Client: The target is a DUF1203 domain-containing protein from Pseudomonadota.

Target sequence: MTYRINGLAPDPFLKFYGLSDAALAESGVIRYEVETCPGFPDRIGMKDIAPGENALLLNYEHLPVSSPYRSCHAIFVQEGADRAYDRVGVVPEVMTRRAIALRGVDERGFIVDADIAQGNEIEPLIHRLFENSAVDYIHAHHAHNAKHGCFSGLIERV

Starting minibinder: GPRGEIRYFLERSGVDIDELIEFLEFLIENPEEFGMDEEVYAFLLSAFFALREEGNEDFARVVRDFVLEQFPDYRNPFRIYDREEARR

The two are predicted to dock like this:
Amino acid sequence: MTYRINGLAPDPFLKFYGLSDAALAESGVIRYEVETCPGFPDRIGMKDIAPGENALLLNYEHLPVSSPYRSCHAIFVQEGADRAYDRVGVVPEVMTRRAIALRGVDERGFIVDADIAQGNEIEPLIHRLFENSAVDYIHAHHAHNAKHGCFSGLIERV
Amino acid sequence: GPRGEIRYFLERSGVDIDELIEFLEFLIENPEEFGMDEEVYAFLLSAFFALREEGNEDFARVVRDFVLEQFPDYRNPFRIYDREEARR
């Protein structure tokens, strides 16, 4: 069994690129001019946004399910990003460098299994969660922000 | 009308790329028929992305150039694309 990790498709965010700060604010979007790295993780390319680039802070429904687990979080996307991260069998560094909660989501949209891993333990946990046939996909959060949770990405079987 | 076709493309998944290109050629040649507002801007950015996914890099660049020409007061939405193309 192999897994795929994808960043967010840029499609929902394209309309924000290049707008004035005032126009962005009408949609609840805030532009930050990045001055330090790390600190602004791009959920499209799954990398930290470099100084001199712009980050857009926006609300995103990262678990768009009809169950009680439906959730939205504020995320960063890099203004101008046009290609989602897409890798098979590779865990990106933004995930491996910190503790991450992996949550197995079933077809009903319920979280049915979960655990926390870091570094080289992330991949074994992905495999273990996918051994459960009820798990449709894995939803990843940075456990470091346990008070609020922080969406990192989705992981699918290939 | 012309706005109806923009909304058609924005609302559909699985858009026929040849149909999209034909409409884009019409829009680019007749910009006065459309009025260059935020809806047209959003459409053009979405079209750029679709063309790149289909591998039509030459026409994607045509769309890029048109956006920059028609929306000069906007920030350049293609900064990452431009940087990557400069590296190639």
């Amino acid at each position: 069994m192999t897994y795929r990790i994808n960043g967010l498709a840029p499609d929902p965010f394209l309309k924000f690129y290049g707008l004035s700060d005032a126009a962005l604010a009408e949609s609840g979007v805030i532009r930050y001019e990045v001055e330090t790295c790390p600190g602004f993780p791009d959920r499209i390319g799954m990398k930290d946004i470099a100084p001199g680039e712009n980050a857009l802070l926006l609300n995103y429904e990262h678990l768009p399910v009809s169950s009680p687990y439906r959730s939205c979080h504020a995320i960063f996307v890099q203004e101008g990003a046009d290609r989602a991260y897409d890798r098979v069998g590779v865990v990106p560094e933004v995930m491996t460098r910190r503790a991450i909660a992996l949550r197995g989501v079933d077809e009903r949209g319920f979280i049915v299994d979960a655990d926390i891993a870091q570094g080289n333990e992330i991949e074994p946990l992905i495999h273990r969660l996918f051994e459960n046939s009820a798990v449709d996909y894995i939803h990843a959060h940075h456990a470091h922000n346990a008070k609020h949770g922080c969406f990192s990405g989705l992981i699918e079987r290939v | 009308g012309p706005r109806g076709e923009i909304r058609y493309f924005l609302e559909r998944s699985g858009v026929d790329i040849d149909e999209l290109i034909e409409f884009l050629e019409f829009l680019i040649e007749n910009p006065e028929e459309f009025g260059m507002d935020e809806e047209v801007y959003a459409f053009l950015l979405s079209a750029f992305f679709a063309l790149r996914e289909e591998g039509n890099e030459d026409f994607a660049r045509v769309v890029r150039d048109f956006v920059l020409e028609q929306f000069p007061d906007y920030r350049n939405p293609f900064r990452i694309y431009d940087r990557e193309e400069a590296r190639r």

Consultant: All the structures and binding outcomes here are computed predictions, not measurements.

Client: The first round changes binder Glu38 to Asp, Tyr41 to His and Arg75 to Val. How does that alter the interaction?

Consultant: It is predicted to strengthen, making this the current lead. On helix 3, Asp38 rests against target Leu19, where Glu only grazed target Ala23. His41 keeps the hydrogen bond to target Tyr17's backbone but gives up tyrosine's packing, and binder Ala42 now meets target Lys15. In the loop, Val75 retains the backbone hydrogen bond to target Gly18 and still lies against target Arg31, without placing a positive charge beside it. That relief may help, though no mutation is tested alone.

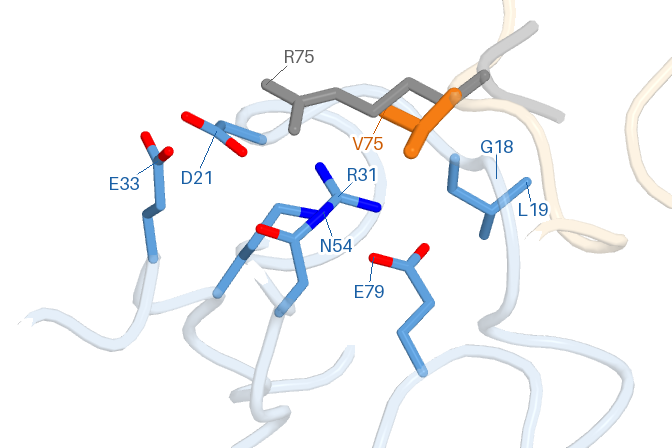
Arg75 to Val near target Gly18 and Arg31, with the old side chain gray, the new one orange and target residues blue. Each close-up shows one of several predicted models, with close polar atoms joined by dashes; the discussion ignores those that don't recur across predictions.

Client: Would binding suffer with Phe48 to Ile, Tyr74 to Arg, Val75 to Ile and Pro77 to Ala?

Consultant: Yes, severely in the prediction, which finds no reliable placement. Phe48 has no lasting target contact, but the others belong to the binder loop covering target Tyr17, Gly18 and Leu19. Disturbing that loop is a plausible cause.

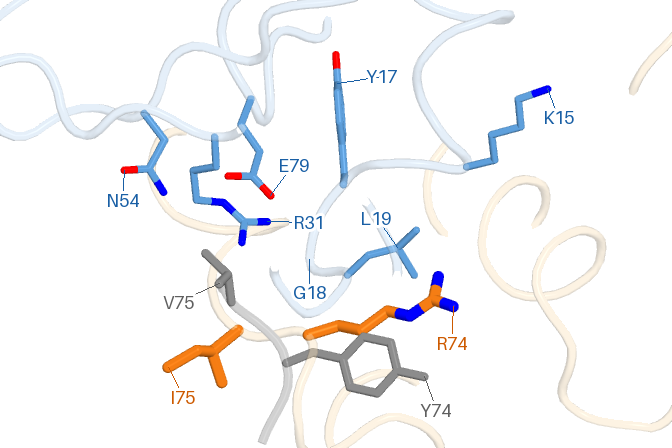
Tyr74 to Arg and Val75 to Ile near target Gly18, Leu19 and Arg31.

Client: True or false: Ala42 to Leu, Leu45 to Val and Phe49 to Leu change binding very little.

Consultant: False; predicted binding deteriorates sharply, and the binder shifts. Along helix 3, position 42 moves from target Lys15 to Leu14, the shorter Val45 hardly reaches target Tyr17, and Leu49 stays against target Asp82. Binder Asp38 and Ile80 lose target Leu19 and Ala81, respectively. Redistributing bulk probably unseats the helix.

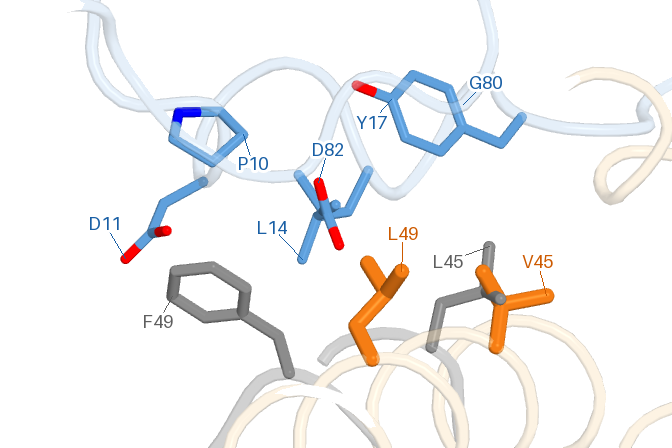
Phe49 to Leu and Leu45 to Val near target Leu14, Tyr17 and Asp82.

Client: Better, worse or a tie for Asp38 to Arg, Ala42 to Phe and Leu45 to Glu?

Consultant: Much worse, by prediction, with no dependable bound arrangement. These positions meet target Leu19, Lys15 and Tyr17 in the current lead. A large ring at 42 may crowd the interface, and a charge at 45 may be costly to bury.

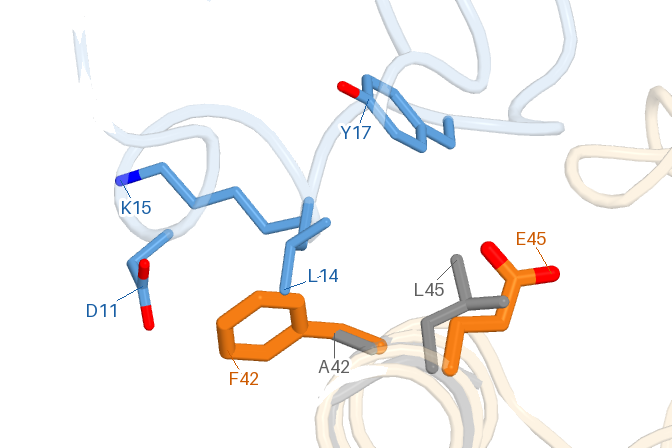
Ala42 to Phe and Leu45 to Glu, overlaid on the earlier design's pose, near target Lys15 and Tyr17.

Client: What does His41 to Phe do to the interaction?

Consultant: It weakens the modelled interaction. Phe touches target Gly18 but loses the hydrogen bond to target Tyr17's backbone. Both His and the original Tyr offer a polar group there, which suggests a ring alone is insufficient.

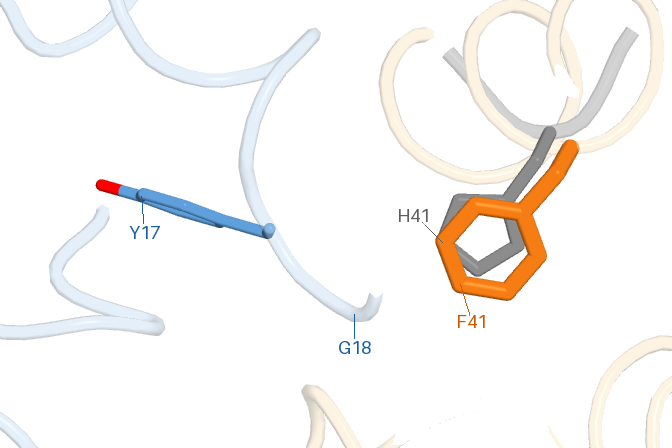
His41 to Phe beside target Tyr17 and Gly18.

Client: Would Tyr74 to Arg by itself hurt binding?

Consultant: Yes, predicted binding drops steeply. Tyr covers target Gly18 and Leu19, whereas Arg reaches only Gly18. Neighboring binder Val75 also loses its packing and backbone hydrogen bond with Gly18, so the tyrosine appears to hold this stretch of loop in position.

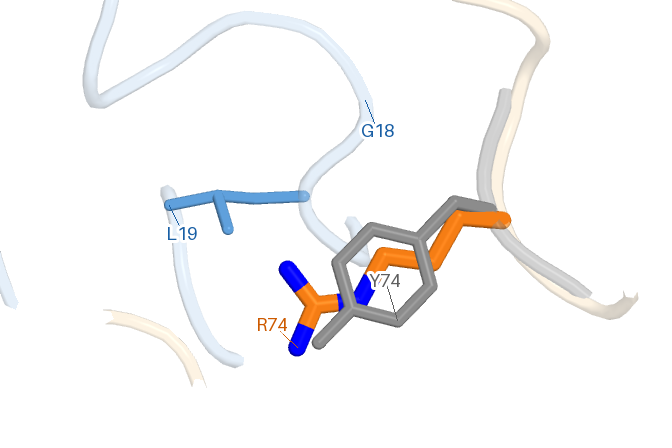
Tyr74 to Arg beside target Gly18 and Leu19.

Client: True or false: binding barely changes with Tyr74 to Phe, Val75 to Lys, Arg79 to Thr and Arg83 to Glu.

Consultant: False; it is computed to be far poorer, with no credible docking. Both arginines, on helix 5, form salt bridges with target Glu53, and Arg79 also hydrogen-bonds to target Gly52's backbone. Glu83 could repel that partner, while Lys75 returns positive charge near target Arg31. Their separate effects are unresolved.

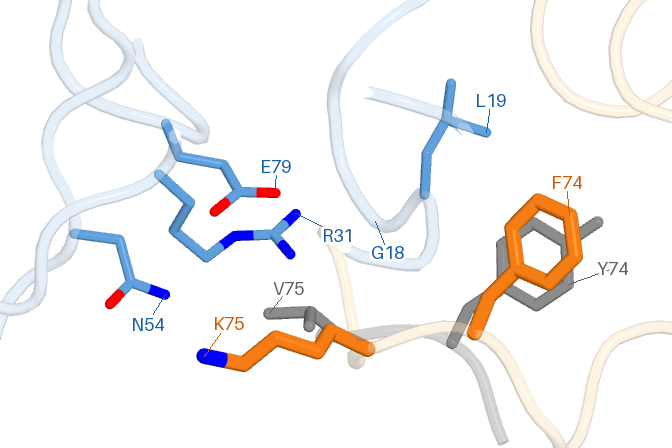
Val75 to Lys and Tyr74 to Phe near target Gly18, Leu19 and Arg31.

Client: How would you tag Ala42 to Ser: better, worse or tie?

Consultant: A predicted tie, so Ala stays. Ser preserves the contact with target Lys15 and adds a hydrogen bond to its backbone. That bond may merely repay the cost of taking the hydroxyl out of water.

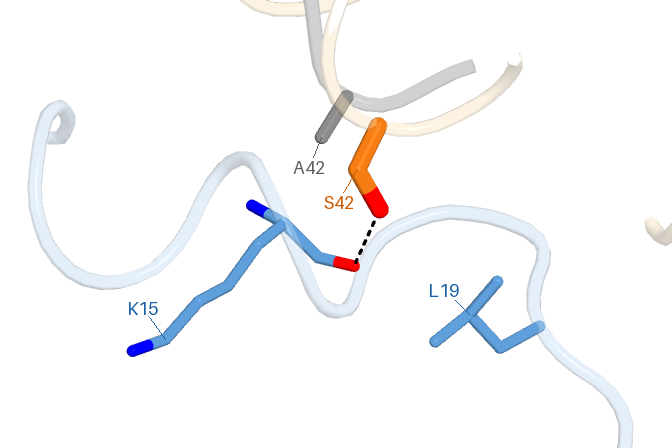
Ala42 to Ser near target Lys15 and Leu19.

Client: How does Val75 to Ala affect the interaction?

Consultant: It is greatly diminished in the model, and the binder's position becomes uncertain. Ala could still make the backbone hydrogen bond to target Gly18, so the likelier problem is lost bulk. Val and the original Arg both reach target Gly18 and Arg31, and a methyl group may fall short.

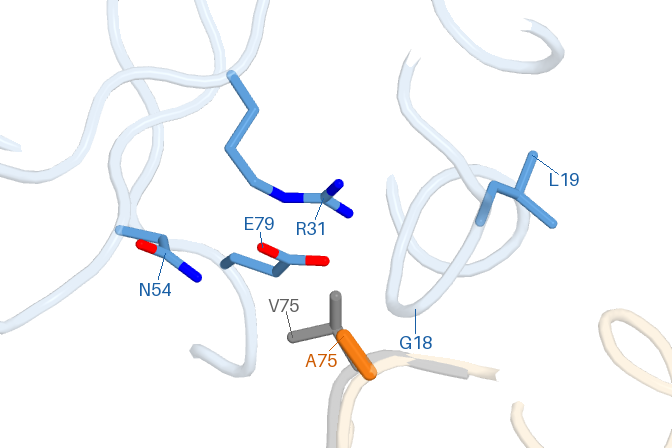
Val75 to Ala near target Gly18 and Arg31.

Client: Would binding suffer from Ser46 to Val, Pro77 to Leu, Arg79 to Asn and Ile80 to Tyr?

Consultant: Yes, it is expected to suffer badly, and no convincing complex emerges. Ser46 only brushes target Leu14, but Pro77 sits on target Tyr17, Arg79 pairs with target Glu53, and Ile80 fits against target Gln78, Gly80 and Ala81. Losing the charge or enlarging those packed side chains could be responsible.

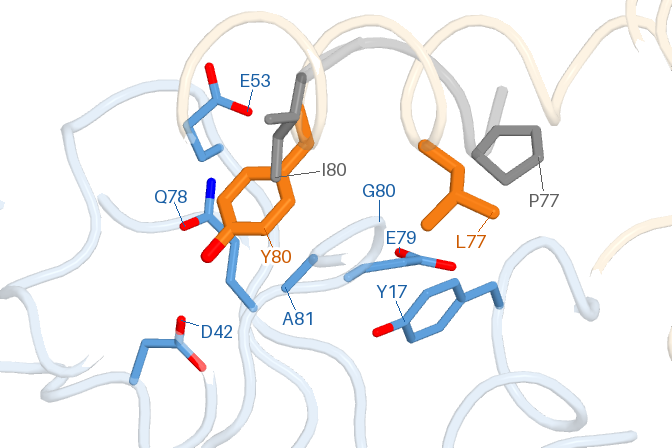
Ile80 to Tyr and Pro77 to Leu, overlaid on the earlier design's pose, near target Tyr17, Gln78, Gly80 and Ala81.

Client: True or false: Asp38 to Tyr, Ala42 to Glu and Arg79 to His make little difference.

Consultant: False; predicted binding falls heavily, without a trustworthy placement. Larger side chains at 38 and 42 may fit poorly against target Leu19 and Lys15. His, shorter and mostly neutral, is also an unlikely substitute for arginine's salt bridge with target Glu53.

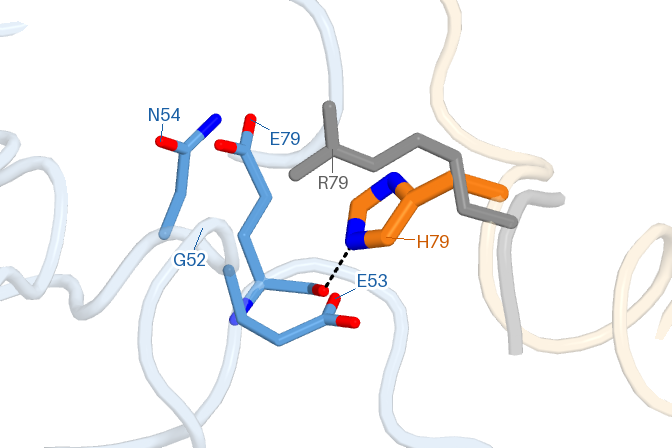
Arg79 to His near target Gly52 and Glu53.

Client: Better, worse or tie for Tyr74 to Phe, Arg79 to Asn and Ile80 to Val?

Consultant: Far worse, as modelled, and the binding geometry is unresolved. The mutations remove a hydroxyl near target Leu19, the charge facing target Glu53 and some bulk by target Gln78. Every variant replacing Arg79 fares badly, though always with other mutations, so its importance remains an inference.

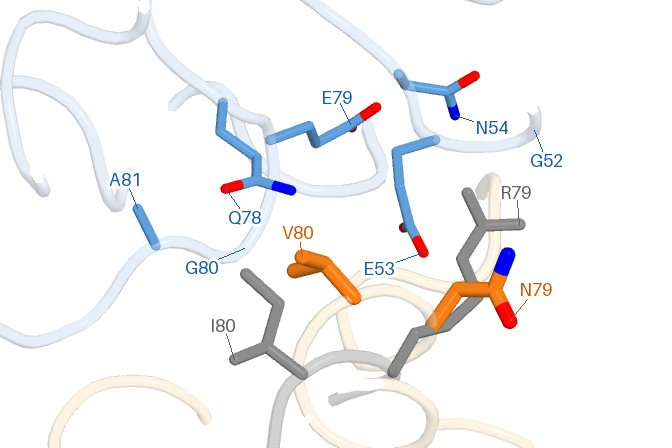
Ile80 to Val and Arg79 to Asn near target Gly52, Glu53, Gln78 and Gly80.

Client: What happens to the interaction with just Pro77 to Thr?

Consultant: It is predicted to weaken drastically, leaving no well-defined complex. Proline lies against target Tyr17 and restricts the binder's backbone. Threonine is more polar and allows more movement, so both packing and loop shape may suffer.

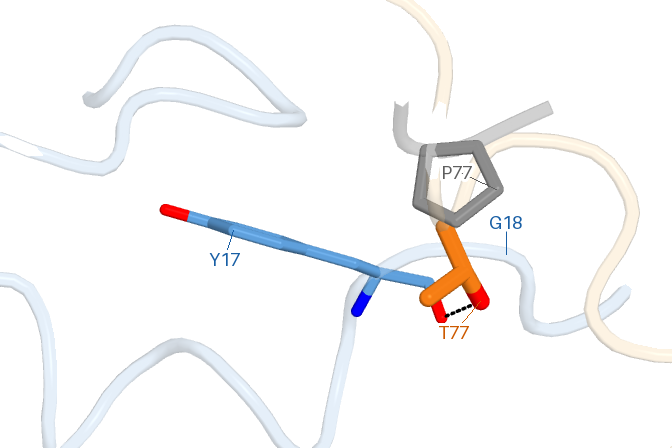
Pro77 to Thr beside target Tyr17 and Gly18.

Client: Would binder Ile17 to Leu, Glu53 to Arg and Phe59 to Arg harm binding?

Consultant: No, predicted binding improves, and this becomes the current lead. Binder Glu53, on helix 3, had no persistent partner, while Arg53 forms a salt bridge with target Asp11. That is the most visible explanation. Positions 17 and 59, on helices 2 and 4, remain out of steady contact but could contribute indirectly.

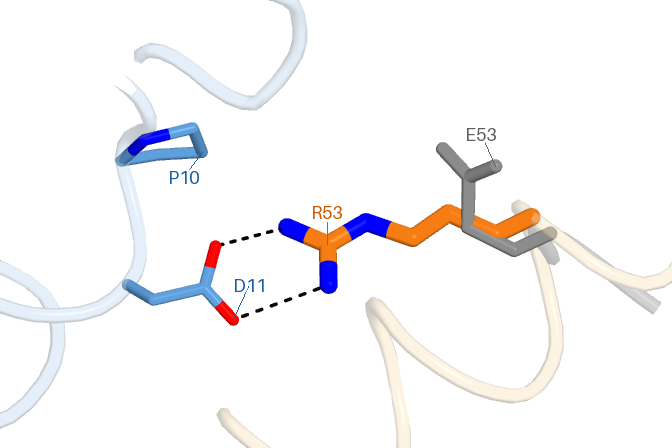
Binder Glu53 to Arg near target Pro10 and Asp11.

Client: True or false: Leu45 to Ile leaves binding about the same.

Consultant: False; computed binding improves, so Ile45 joins the current lead. Leu rests on target Tyr17, while Ile meets both Tyr17 and Leu14, and binder His41 gains contact with target Gly18. The side chains are equal in size, so Ile's shape seems to suit this hydrophobic patch better.

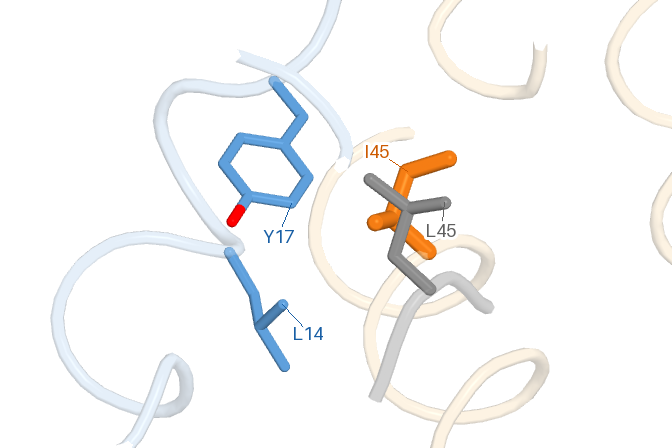
Leu45 to Ile against target Leu14 and Tyr17.

Client: Which tag fits Pro2 to Tyr, Phe26 to Tyr, Ser46 to Val and Asn56 to Asp?

Consultant: Better, in the prediction, and all are carried forward. Val46 settles against target Leu14, which Ser scarcely reached, plausibly extending the hydrophobic packing beside binder Ile45. The others make no sustained target contact, though their effects cannot be separated from valine's. Val46 also appears in the tenth round, so a poor combination need not condemn every member.

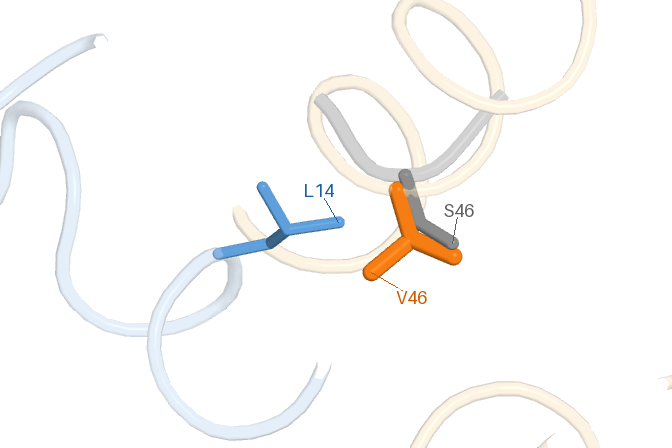
Ser46 to Val beside target Leu14.

Client: How do Ala42 to Gln, Phe49 to Lys and Val75 to Glu alter the interaction?

Consultant: The predicted interaction is much weaker, with no reliable docking. Lys49 removes a ring lying against target Leu14, Tyr17 and Asp82, and Gln42 adds bulk by target Lys15. Pairing Lys49 with target Asp82 or Glu75 with target Arg31 might seem attractive, but any such benefit apparently fails to offset the disruption.

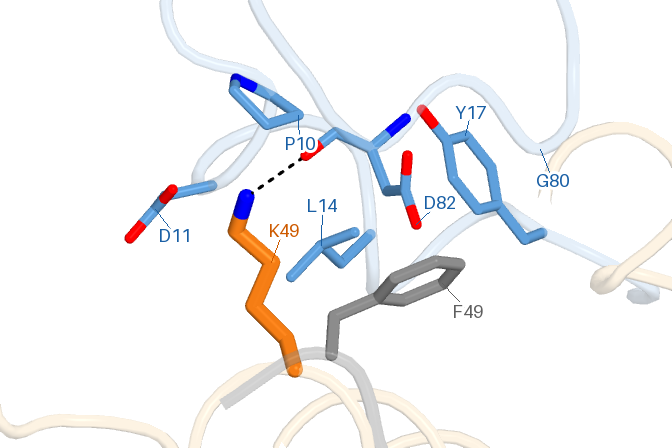
Phe49 to Lys near target Leu14, Tyr17 and Asp82.

Client: Which design comes out best overall?

Consultant: The one from round sixteen, which includes the mutations from rounds one, fourteen and fifteen. It has a confidently modelled interface and is predicted to bind far better than the starting design.

Final sequence: GYRGEIRYFLERSGVDLDELIEFLEYLIENPEEFGMDDEVHAFLIVAFFALRREGDEDRARVVRDFVLEQFPDYVNPFRIYDREEARR

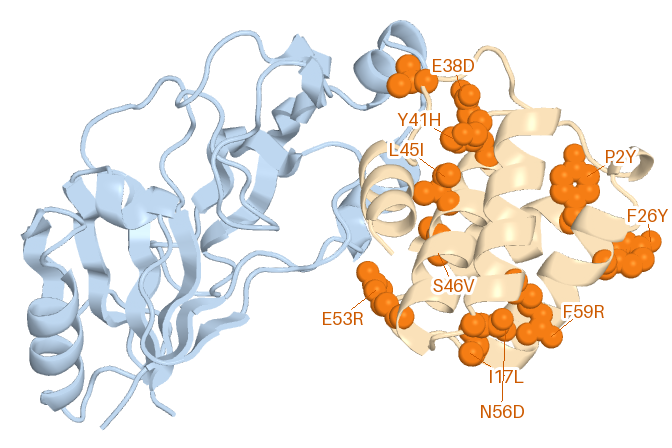
The final complex, with the target pale blue, the binder pale orange and side chains that differ from the start as orange spheres.

Client: What does this target want from a binder?

Consultant: The predictions favor close hydrophobic packing on target Leu14 and Tyr17, supplied by binder Ile45, Val46 and Phe49. Nearby, they favor a small Ala or Ser at 42 and a polar ring at 41, although His41's hydrogen bond is absent from the final model. The binder loop does best with Tyr74, Val75 and Pro77 covering target Tyr17 through Leu19, including a backbone hydrogen bond to Gly18. Binder Asp38 and Ile80 add packing on target Leu19 and Gln78, respectively.

Around that core, the predictions favor arginines: binder Arg52 for target Asp82, Arg53 for target Asp11, Arg83 for target Glu53, and Arg79 for target Gly52's backbone. Single mutations argue against Phe41, Arg74, Ala75 and Thr77. Less directly, the combinations argue against bulk at 42, charge at 45 or 49, and removing the helix 5 arginines.